# Editing a nanobody against a stress-response A/B barrel protein

The starting design is a nanobody of 122 residues, and it has no settled way of sitting on its target, a stress-response A/B barrel domain-containing protein from the Terrabacteria group. Nothing here was measured: every structure and outcome is a computed prediction.

Target sequence: MLRHVVMFGWKPEVPAEKVREIEDAFRALPARIPQVAAFEWGTDVSVQGFSRGFTHCFVVSFASEADRDGYQAHPDHQAFIALSRPNVAQLLTFDYFTTT

Starting nanobody: QVQLVESGGGLVQAGGSLRLSCAASGLISSIVGTGWFRQAPGKEREFVAAIDLDGRIEYADSVKGRFTISRDNSKNTQYLQMNSLKPEDTAVYYCAALTVSRGPRGYYEYYWGQGTQVTVSS

Folding the sequences together gives this model.
Amino acid sequence: MLRHVVMFGWKPEVPAEKVREIEDAFRALPARIPQVAAFEWGTDVSVQGFSRGFTHCFVVSFASEADRDGYQAHPDHQAFIALSRPNVAQLLTFDYFTTT
Amino acid sequence: QVQLVESGGGLVQAGGSLRLSCAASGLISSIVGTGWFRQAPGKEREFVAAIDLDGRIEYADSVKGRFTISRDNSKNTQYLQMNSLKPEDTAVYYCAALTVSRGPRGYYEYYWGQGTQVTVSS
Repeated sequence: MLRHVVMFGWKPEVPAEKVREIEDAFRALPARIPQVAAFEWGTDVSVQGFSRGFTHCFVVSFASEADRDGYQAHPDHQAFIALSRPNVAQLLTFDYFTTT
Repeated sequence: QVQLVESGGGLVQAGGSLRLSCAASGLISSIVGTGWFRQAPGKEREFVAAIDLDGRIEYADSVKGRFTISRDNSKNTQYLQMNSLKPEDTAVYYCAALTVSRGPRGYYEYYWGQGTQVTVSS
């Protein structure tokens, strides 16, 4: 499995309603983009204070790099980027193949 | 839980056709999309085709115009009609289902069949 990890920290002026809108839009993608083979997400509950302003983590999984590339090119993904990106202060992406 | 059973694989000459079937059983009301993936020898599994509850259909570029996905809701079965088959279509074909658990924190679960072999000879 290829894991595509996406973490967000939002701009300070972004209201909670907008963040919820973005959460809902991201959560809708797996049902619309069939190249996605697994999906999970959450918000930071860490207690050690090392989250560095990131509040959200999404893990989107693919069977192959070709499927990830198809996901990234998909129109519904492009629409999600257009919705989310103007509101993001920090973005981290990290892609890896599972060893297990 | 959802269980998926594929059928219809086999050996066919290039240019030929096959129709795959995937019957779903179990908690079918939780299914929000179904589709097909395939895995050729020595390659990663890859997306082929899918259909969601609204009837939206997606195909991989490599199969567009040759493969057709459909479903029969009365039988909880989806089909993949594969026409104009090529040797590069040789693979194990897996039926897949996407489910959503109910509730405001619903999560996706992915279910896979055991696979059916498709072999296209030149």

Residues are numbered sequentially along each chain, not by an antibody scheme. Each step makes substitutions in the binder and compares the result with the reference, the best design so far.

## Ala50Phe/Leu98Trp

How does Ala50Phe/Leu98Trp alter the interaction? It is predicted to diminish it. Two large aromatic side chains enter the binder's CDR2 and CDR3 loops, but the nanobody still finds no definite placement, so there are no reliable contacts to explain the loss.

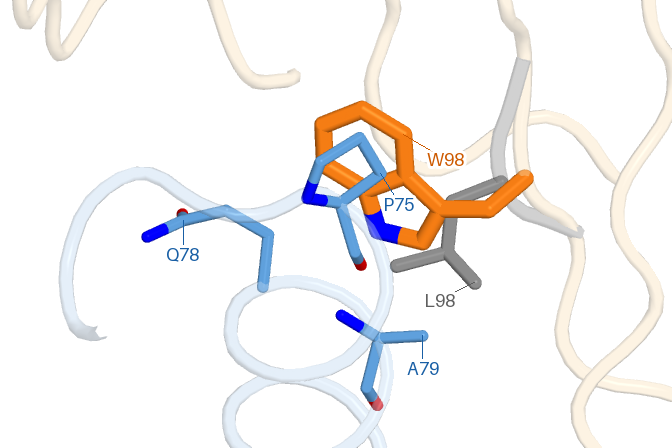
Leu98Trp near target Pro75, Gln78 and Ala79, with the old binder laid onto the new pose; the old side chain is gray, the new one orange and target residues blue. In every panel, a dashed line is a polar contact in that particular model; the text follows the consensus of the predictions, so the two can differ.

## Tyr108Arg/Tyr110Phe

Is binding tighter, looser or the same with Tyr108Arg/Tyr110Phe? Looser, by prediction. One CDR3 tyrosine becomes positively charged and the other loses its hydroxyl. The binding position remains uncertain.

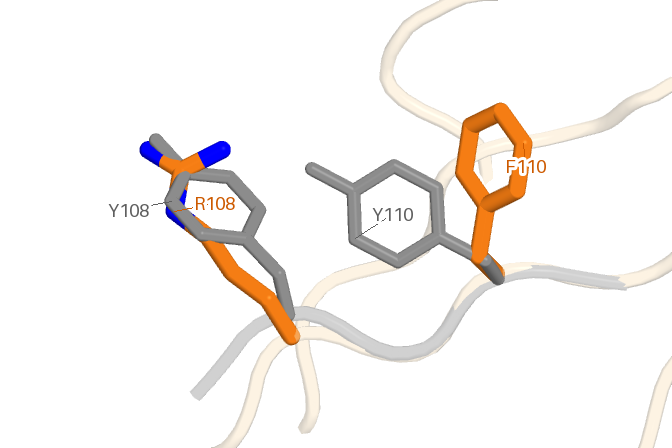
Tyr108Arg/Tyr110Phe, with the old binder laid onto the new pose and no target residue close enough to draw.

## Arg105Phe/Tyr110Asp

What is the verdict on Arg105Phe/Tyr110Asp? Unfavourable; computed binding goes down. CDR3 trades a positive charge for a ring and a ring for a negative charge, without settling against the target.

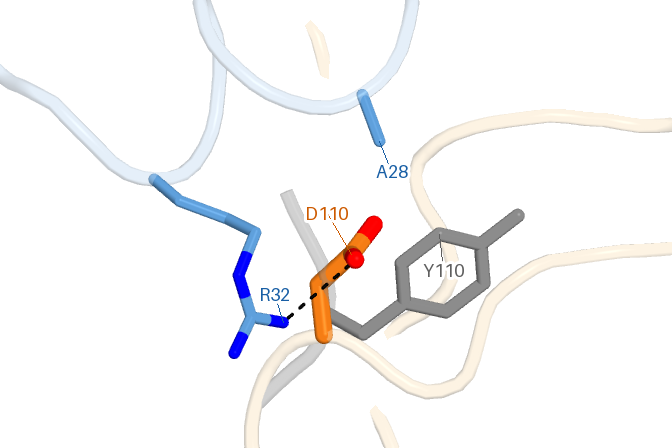
Tyr110Asp near target Ala28 and Arg32, with the old binder laid onto the new pose.

## Arg56Pro/Tyr108Val

Is Arg56Pro/Tyr108Val likely to strengthen binding? No, it is predicted to weaken it. Proline restricts the CDR2 backbone and valine shrinks a CDR3 side chain, but neither can be tied to a dependable contact.

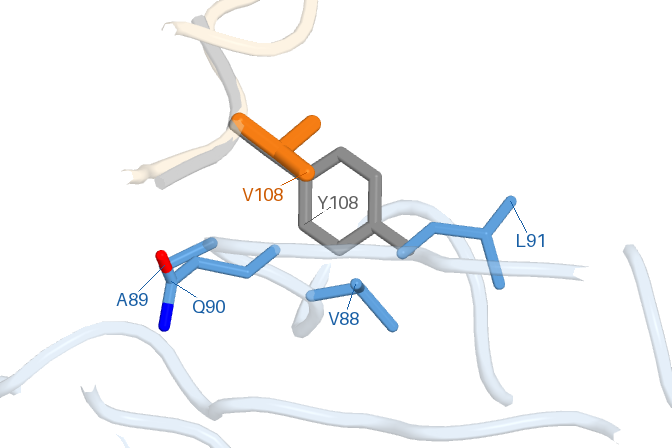
Tyr108Val near target Val88, Ala89, Gln90 and Leu91, with the old binder laid onto the new pose.

## Glu58Met/Tyr108Ile

How does Glu58Met/Tyr108Ile affect affinity? It is modelled as affinity-reducing. Nonpolar side chains replace a CDR2 acid and a CDR3 tyrosine, and no clear interface emerges.

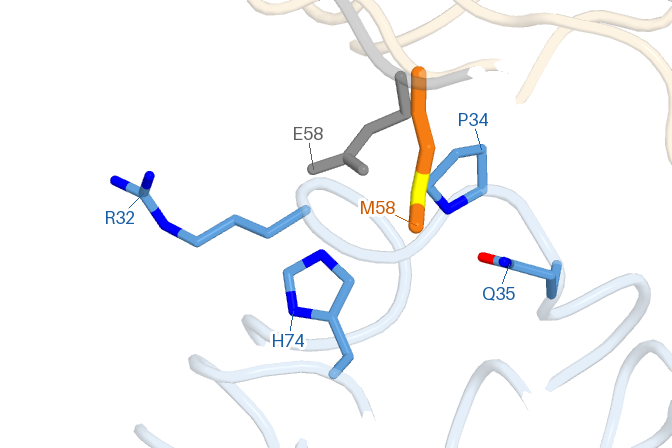
Glu58Met with target Arg32, Pro34, Gln35 and His74.

## Arg56Lys/Tyr110Phe

Is Arg56Lys/Tyr110Phe likely to hurt the interaction? Yes, the prediction is that it does. Both substitutions are conservative, keeping CDR2's charge and CDR3's ring, and the placement stays unresolved. The starting design remains the reference.

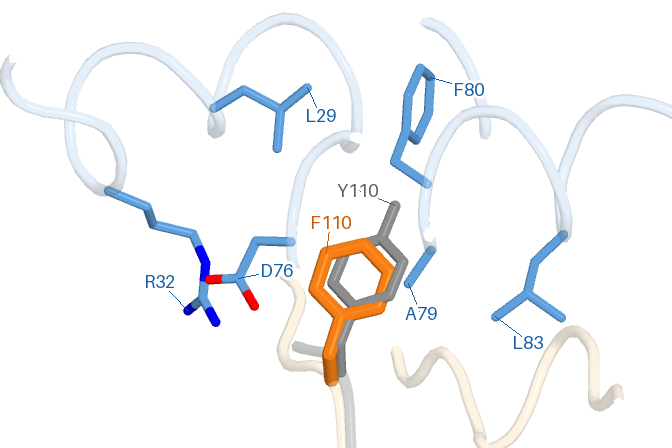
Tyr110Phe near target Leu29, Arg32, Asp76, Ala79, Phe80 and Leu83, with the old binder laid onto the new pose.

## Ile28Thr/Leu98Lys

What does Ile28Thr/Leu98Lys do to the interaction? It greatly enhances the predicted interaction, and the nanobody now takes a definite position. Lys98 in CDR3 hydrogen-bonds to the backbone of target Pro30, Ile33 and Val36, where a helix gives way to a loop and then a strand. Such turns often expose carbonyl oxygens, which suit lysine's positive tip.

Thr28 in CDR1 makes no lasting contact. Lysine is thus the more visible contributor, though the pair is not tested separately. Both carry forward into the new reference.

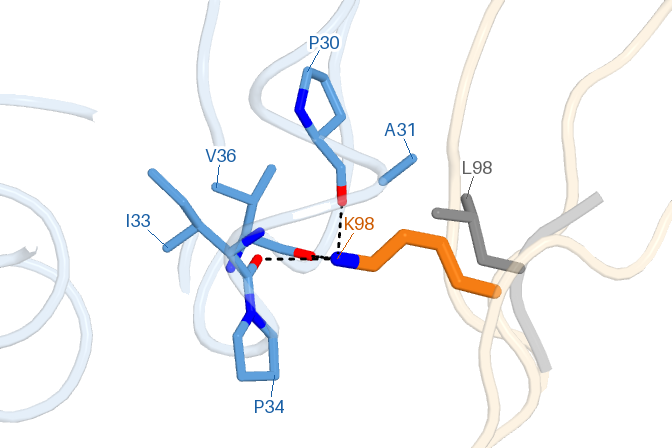
Leu98Lys with target Pro30, Ala31, Ile33, Pro34 and Val36.

## Arg56Ser

Does Arg56Ser make binding tighter or looser? Much looser, in the prediction. In the reference, CDR2's Arg56 forms a salt bridge with target Asp76 and lies against target Arg32 despite their like charges. With serine the pose becomes uncertain again, perhaps because it has neither the length nor the positive charge.

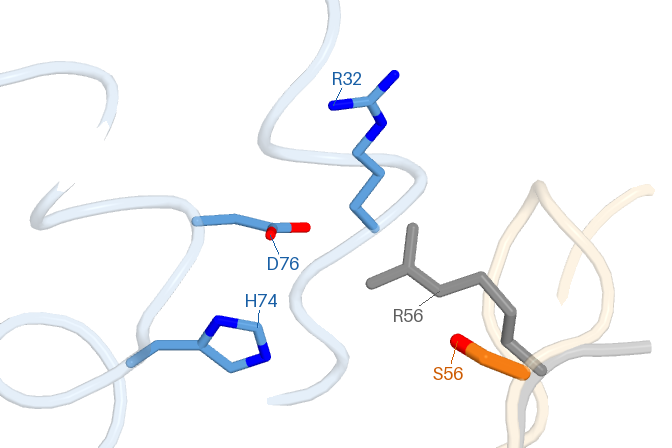
Arg56Ser with target Arg32, His74 and Asp76, the variant laid onto the earlier design's pose.

## Gly106Tyr/Tyr108Trp

How does Gly106Tyr/Tyr108Trp fare? Very unfavourably; modelled binding falls sharply. In CDR3, Gly106 only grazes target Phe39, whereas Tyr106 touches Arg27, Phe39 and Trp41 and hydrogen-bonds to the Arg27 backbone. Trp108 keeps the tyrosine's contacts with target Pro30 and Phe39 and adds Ala31.

However, binder Arg105 loses its backbone hydrogen bond to target Trp41 and its packing against Trp41 and Gly42. The added bulk may displace that part of the loop, costing more than it gains.

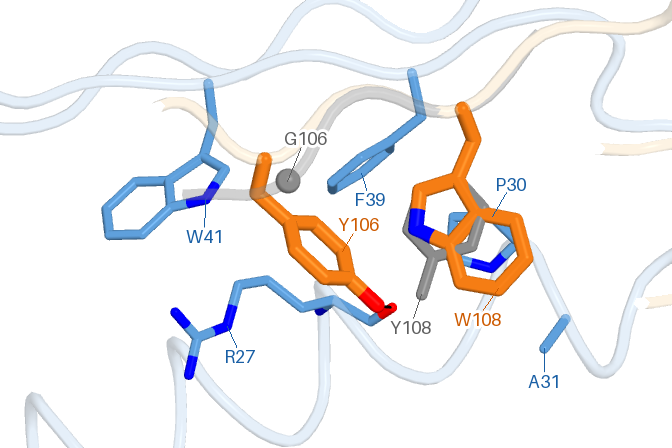
Gly106Tyr/Tyr108Trp with target Arg27, Pro30, Ala31, Phe39 and Trp41.

## Arg56Gln/Glu58Asp

Should Arg56Gln/Glu58Asp strengthen binding? No, it is expected to weaken it greatly. In the reference, binder Glu58 rests against target Pro34 and His74 and hydrogen-bonds to the histidine. Aspartate shortens that reach, while glutamine removes the charge facing target Asp76. Either could explain why the defined pose disappears.

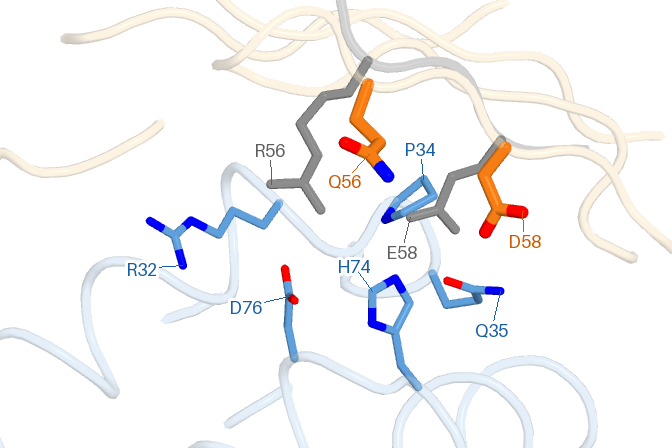
Arg56Gln/Glu58Asp with target Arg32, Pro34, Gln35, His74 and Asp76, the variant laid onto the earlier design's pose.

## Lys98Ile/Tyr107Gln

Is Lys98Ile/Tyr107Gln affinity-enhancing, affinity-reducing or neutral? Strongly affinity-reducing, as computed. Isoleucine cannot make lysine's hydrogen bonds to the target backbone, and glutamine removes a CDR3 ring that lies on target Phe39 and Glu40. The nanobody loses its settled position, and the blame cannot be divided.

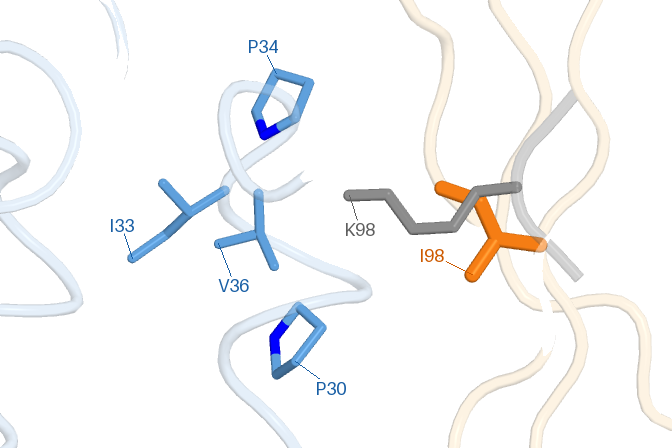
Lys98Ile with target Pro30, Ile33, Pro34 and Val36.

## Glu58Gln

Does Glu58Gln harm the interaction? No, it is predicted to help a great deal. Gln58 keeps the contact with target Pro34 and the hydrogen bond to His74, and gains a hydrogen bond to the backbone of target Arg32. Packing is lost between this residue and His74, and between binder Arg56 and Arg32.

Glutamine has glutamate's length, but its amide can donate to a backbone carbonyl, which plausibly explains the gain. This design becomes the reference.

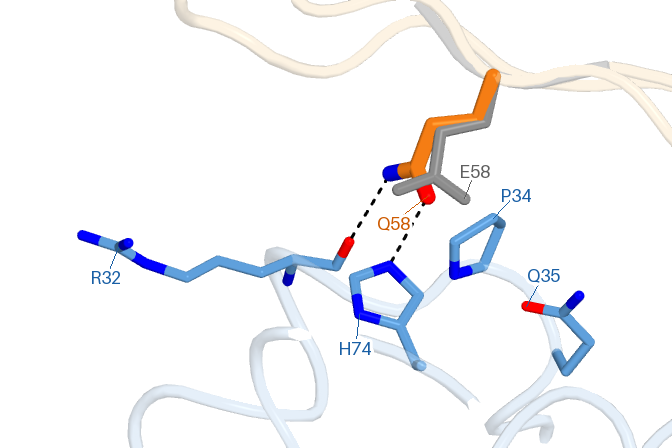
Glu58Gln with target Arg32, Pro34, Gln35 and His74.

## Thr34Val/Arg56Lys

How does Thr34Val/Arg56Lys change the interaction? It leaves the predicted interaction about the same. Binder position 34, in CDR1, has no steady contact as either residue. Lys56 gives up the salt bridge to target Asp76, but also the close approach to the like-charged Arg32. These effects may cancel; in any case, the bridge looks dispensable here. The reference is kept.

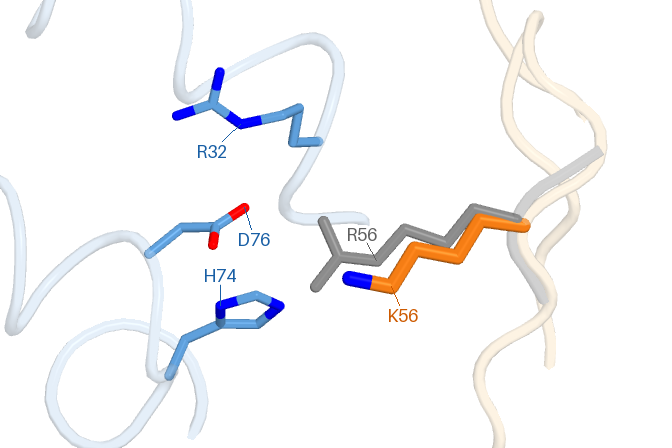
Arg56Lys with target Arg32, His74 and Asp76.

## Arg105Asn/Gly106Thr

Tighter, looser or the same with Arg105Asn/Gly106Thr? Tighter, according to the prediction. Asn105 stays against target Trp41 and hydrogen-bonds to its backbone, while arginine's links to Arg27, Gly42 and Thr43 go, as does a bond from binder Pro104 to Arg27. Where glycine only brushes the target, Thr106 presses against Arg27 and hydrogen-bonds to it. Binder Tyr110 also gains packing against target Pro34.

Compact polar side chains seem to seat CDR3 better, though neither earns the credit alone. Both join the reference.

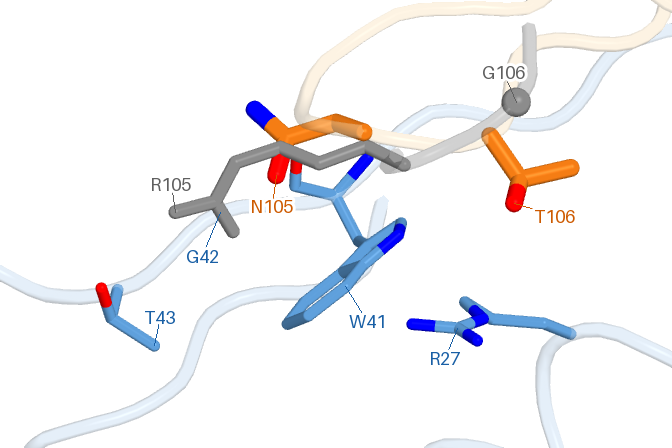
Arg105Asn/Gly106Thr with target Arg27, Trp41, Gly42 and Thr43.

## Asp52Val/Tyr108Leu

What verdict does Asp52Val/Tyr108Leu get? Very unfavourable; predicted binding drops steeply. In CDR2, Val52 meets target Pro34, where aspartate only skims Ala31. Leu108 touches target Pro30 and the strand from Ala37 to Phe39, but lacks tyrosine's hydrogen bond to the Arg27 backbone and its main-chain pairing with Phe39.

Binder Asn105 also lets go of Trp41, and Thr106 shifts its packing from Arg27 to Phe39. New nonpolar contacts apparently fail to make up for a loosened CDR3.

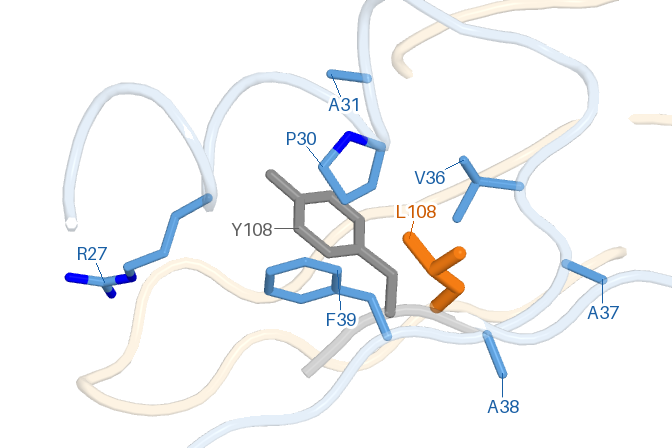
Tyr108Leu with target Arg27, Pro30, Ala31, Val36, Ala37, Ala38 and Phe39.

## Lys98Leu/Tyr110Met

Is Lys98Leu/Tyr110Met likely to improve binding? No, it is predicted to be roughly neutral. Leu98 replaces lysine's hydrogen bonds with nonpolar contact to target Pro30. Met110 loses tyrosine's hold on target Pro34 but keeps the packing and main-chain bond with Ala37. Binder Tyr108 slips off target Ala31.

The contacts do not readily explain so little change. Perhaps the improvements elsewhere now hold the pose without lysine. The reference stands.

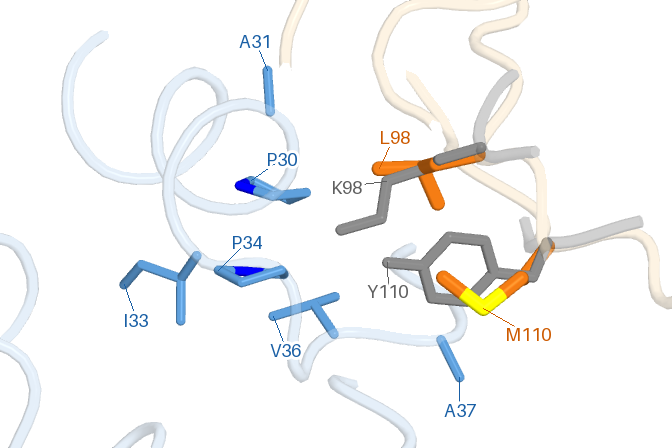
Lys98Leu/Tyr110Met with target Pro30, Ala31, Ile33, Pro34, Val36 and Ala37.

## Asn105Pro

Where does Asn105Pro fall on affinity? It is computed to be affinity-reducing. Proline still touches target Trp41 but has no hydrogen-bond donor, and the bond to that residue's backbone disappears. Binder Tyr110 also loses its packing against target Pro34. Touching Trp41 seems insufficient without the polar link, so asparagine stays.

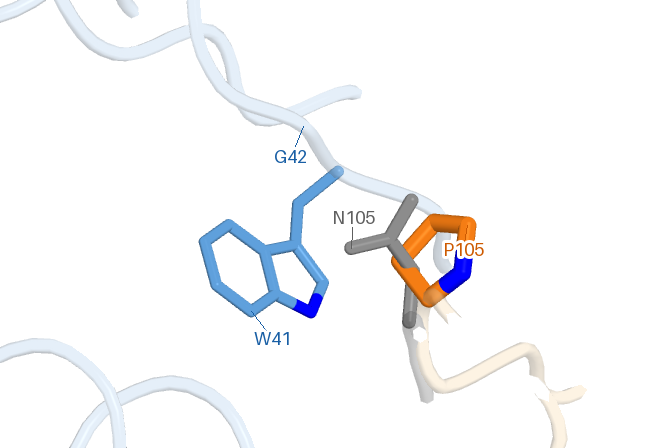
Asn105Pro with target Trp41 and Gly42.

## Thr106Leu

Would Thr106Leu hurt the interaction? Yes, it is expected to. Leucine still leans on target Arg27 but cannot replace threonine's hydrogen bond. Binder Tyr108 loses contact with target Ala31, and Tyr110 its packing on Pro34. A larger, nonpolar side chain may nudge the loop out of place, so threonine stays.

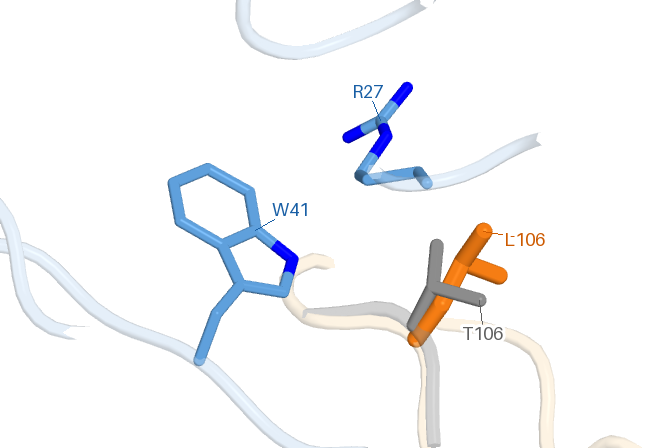
Thr106Leu with target Arg27 and Trp41.

## Tyr108His

How does Tyr108His alter the interaction? It greatly diminishes it in the prediction. Histidine keeps only the contact with target Pro30, losing Ala31, Phe39 and the bond to the Arg27 backbone. Further away, binder Tyr110 loses packing against target Pro34, and framework Arg45 its bond to target Ser64. The smaller, more polar ring probably cannot span helix and strand as tyrosine does.

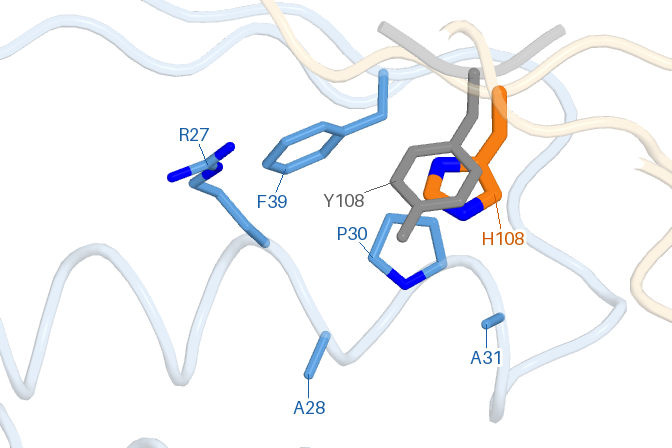
Tyr108His with target Arg27, Ala28, Pro30, Ala31 and Phe39.

## What this target wants from a binder

The best design carries Ile28Thr/Glu58Gln/Leu98Lys/Arg105Asn/Gly106Thr. It has a well-defined modelled interface and is predicted to bind far better than the start.

Final nanobody: QVQLVESGGGLVQAGGSLRLSCAASGLTSSIVGTGWFRQAPGKEREFVAAIDLDGRIQYADSVKGRFTISRDNSKNTQYLQMNSLKPEDTAVYYCAAKTVSRGPNTYYEYYWGQGTQVTVSS

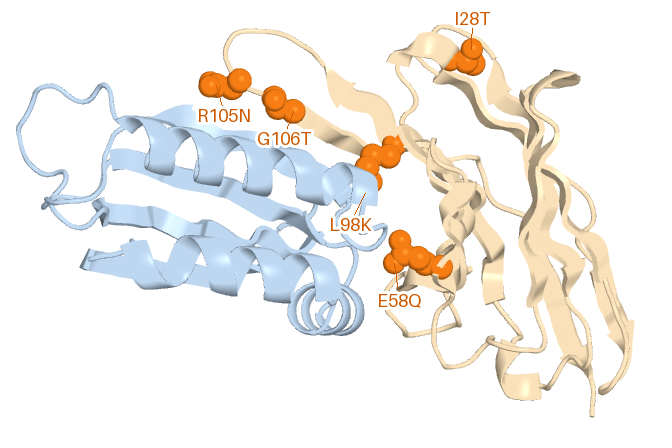
The whole final complex, with the target pale blue, the binder pale orange and side chains that differ from the start as orange spheres.

The predictions favor a CDR3 that follows the target from the helix at Arg27, around Pro34, and along the strand to Trp41. Binder Tyr108 is central, covering target Pro30, Ala31 and Phe39 while hydrogen-bonding to both helix and strand. Every variant replacing it fares worse, though only histidine is tested alone. Binder Tyr107 lies on target Glu40, and Tyr110 pairs with Ala37 through its main chain. Binder positions 105 and 106 do best with compact polar residues: asparagine toward target Trp41 and threonine toward Arg27.

They also favor hydrogen-bond donors facing the target's exposed backbone around Pro34. Gln58 is the clearest single gain. Lys98 fits this pattern too, although leucine is tolerated in the improved design alongside Met110. Binder position 56 seems to prefer a long, positive side chain, even without a steady salt bridge to target Asp76. Ala50 and framework residues Phe37, Glu44, Arg45 and Phe47 complete the binder's footprint, meeting target Pro34, Gln35 and the stretch from Ala63 to Asp67.

The predictions argue against serine at binder position 56, proline at 105, bulky residues at 106 and smaller ones at 108. On this surface, extra contact is a poor trade when it costs CDR3 its hydrogen bonds to the target.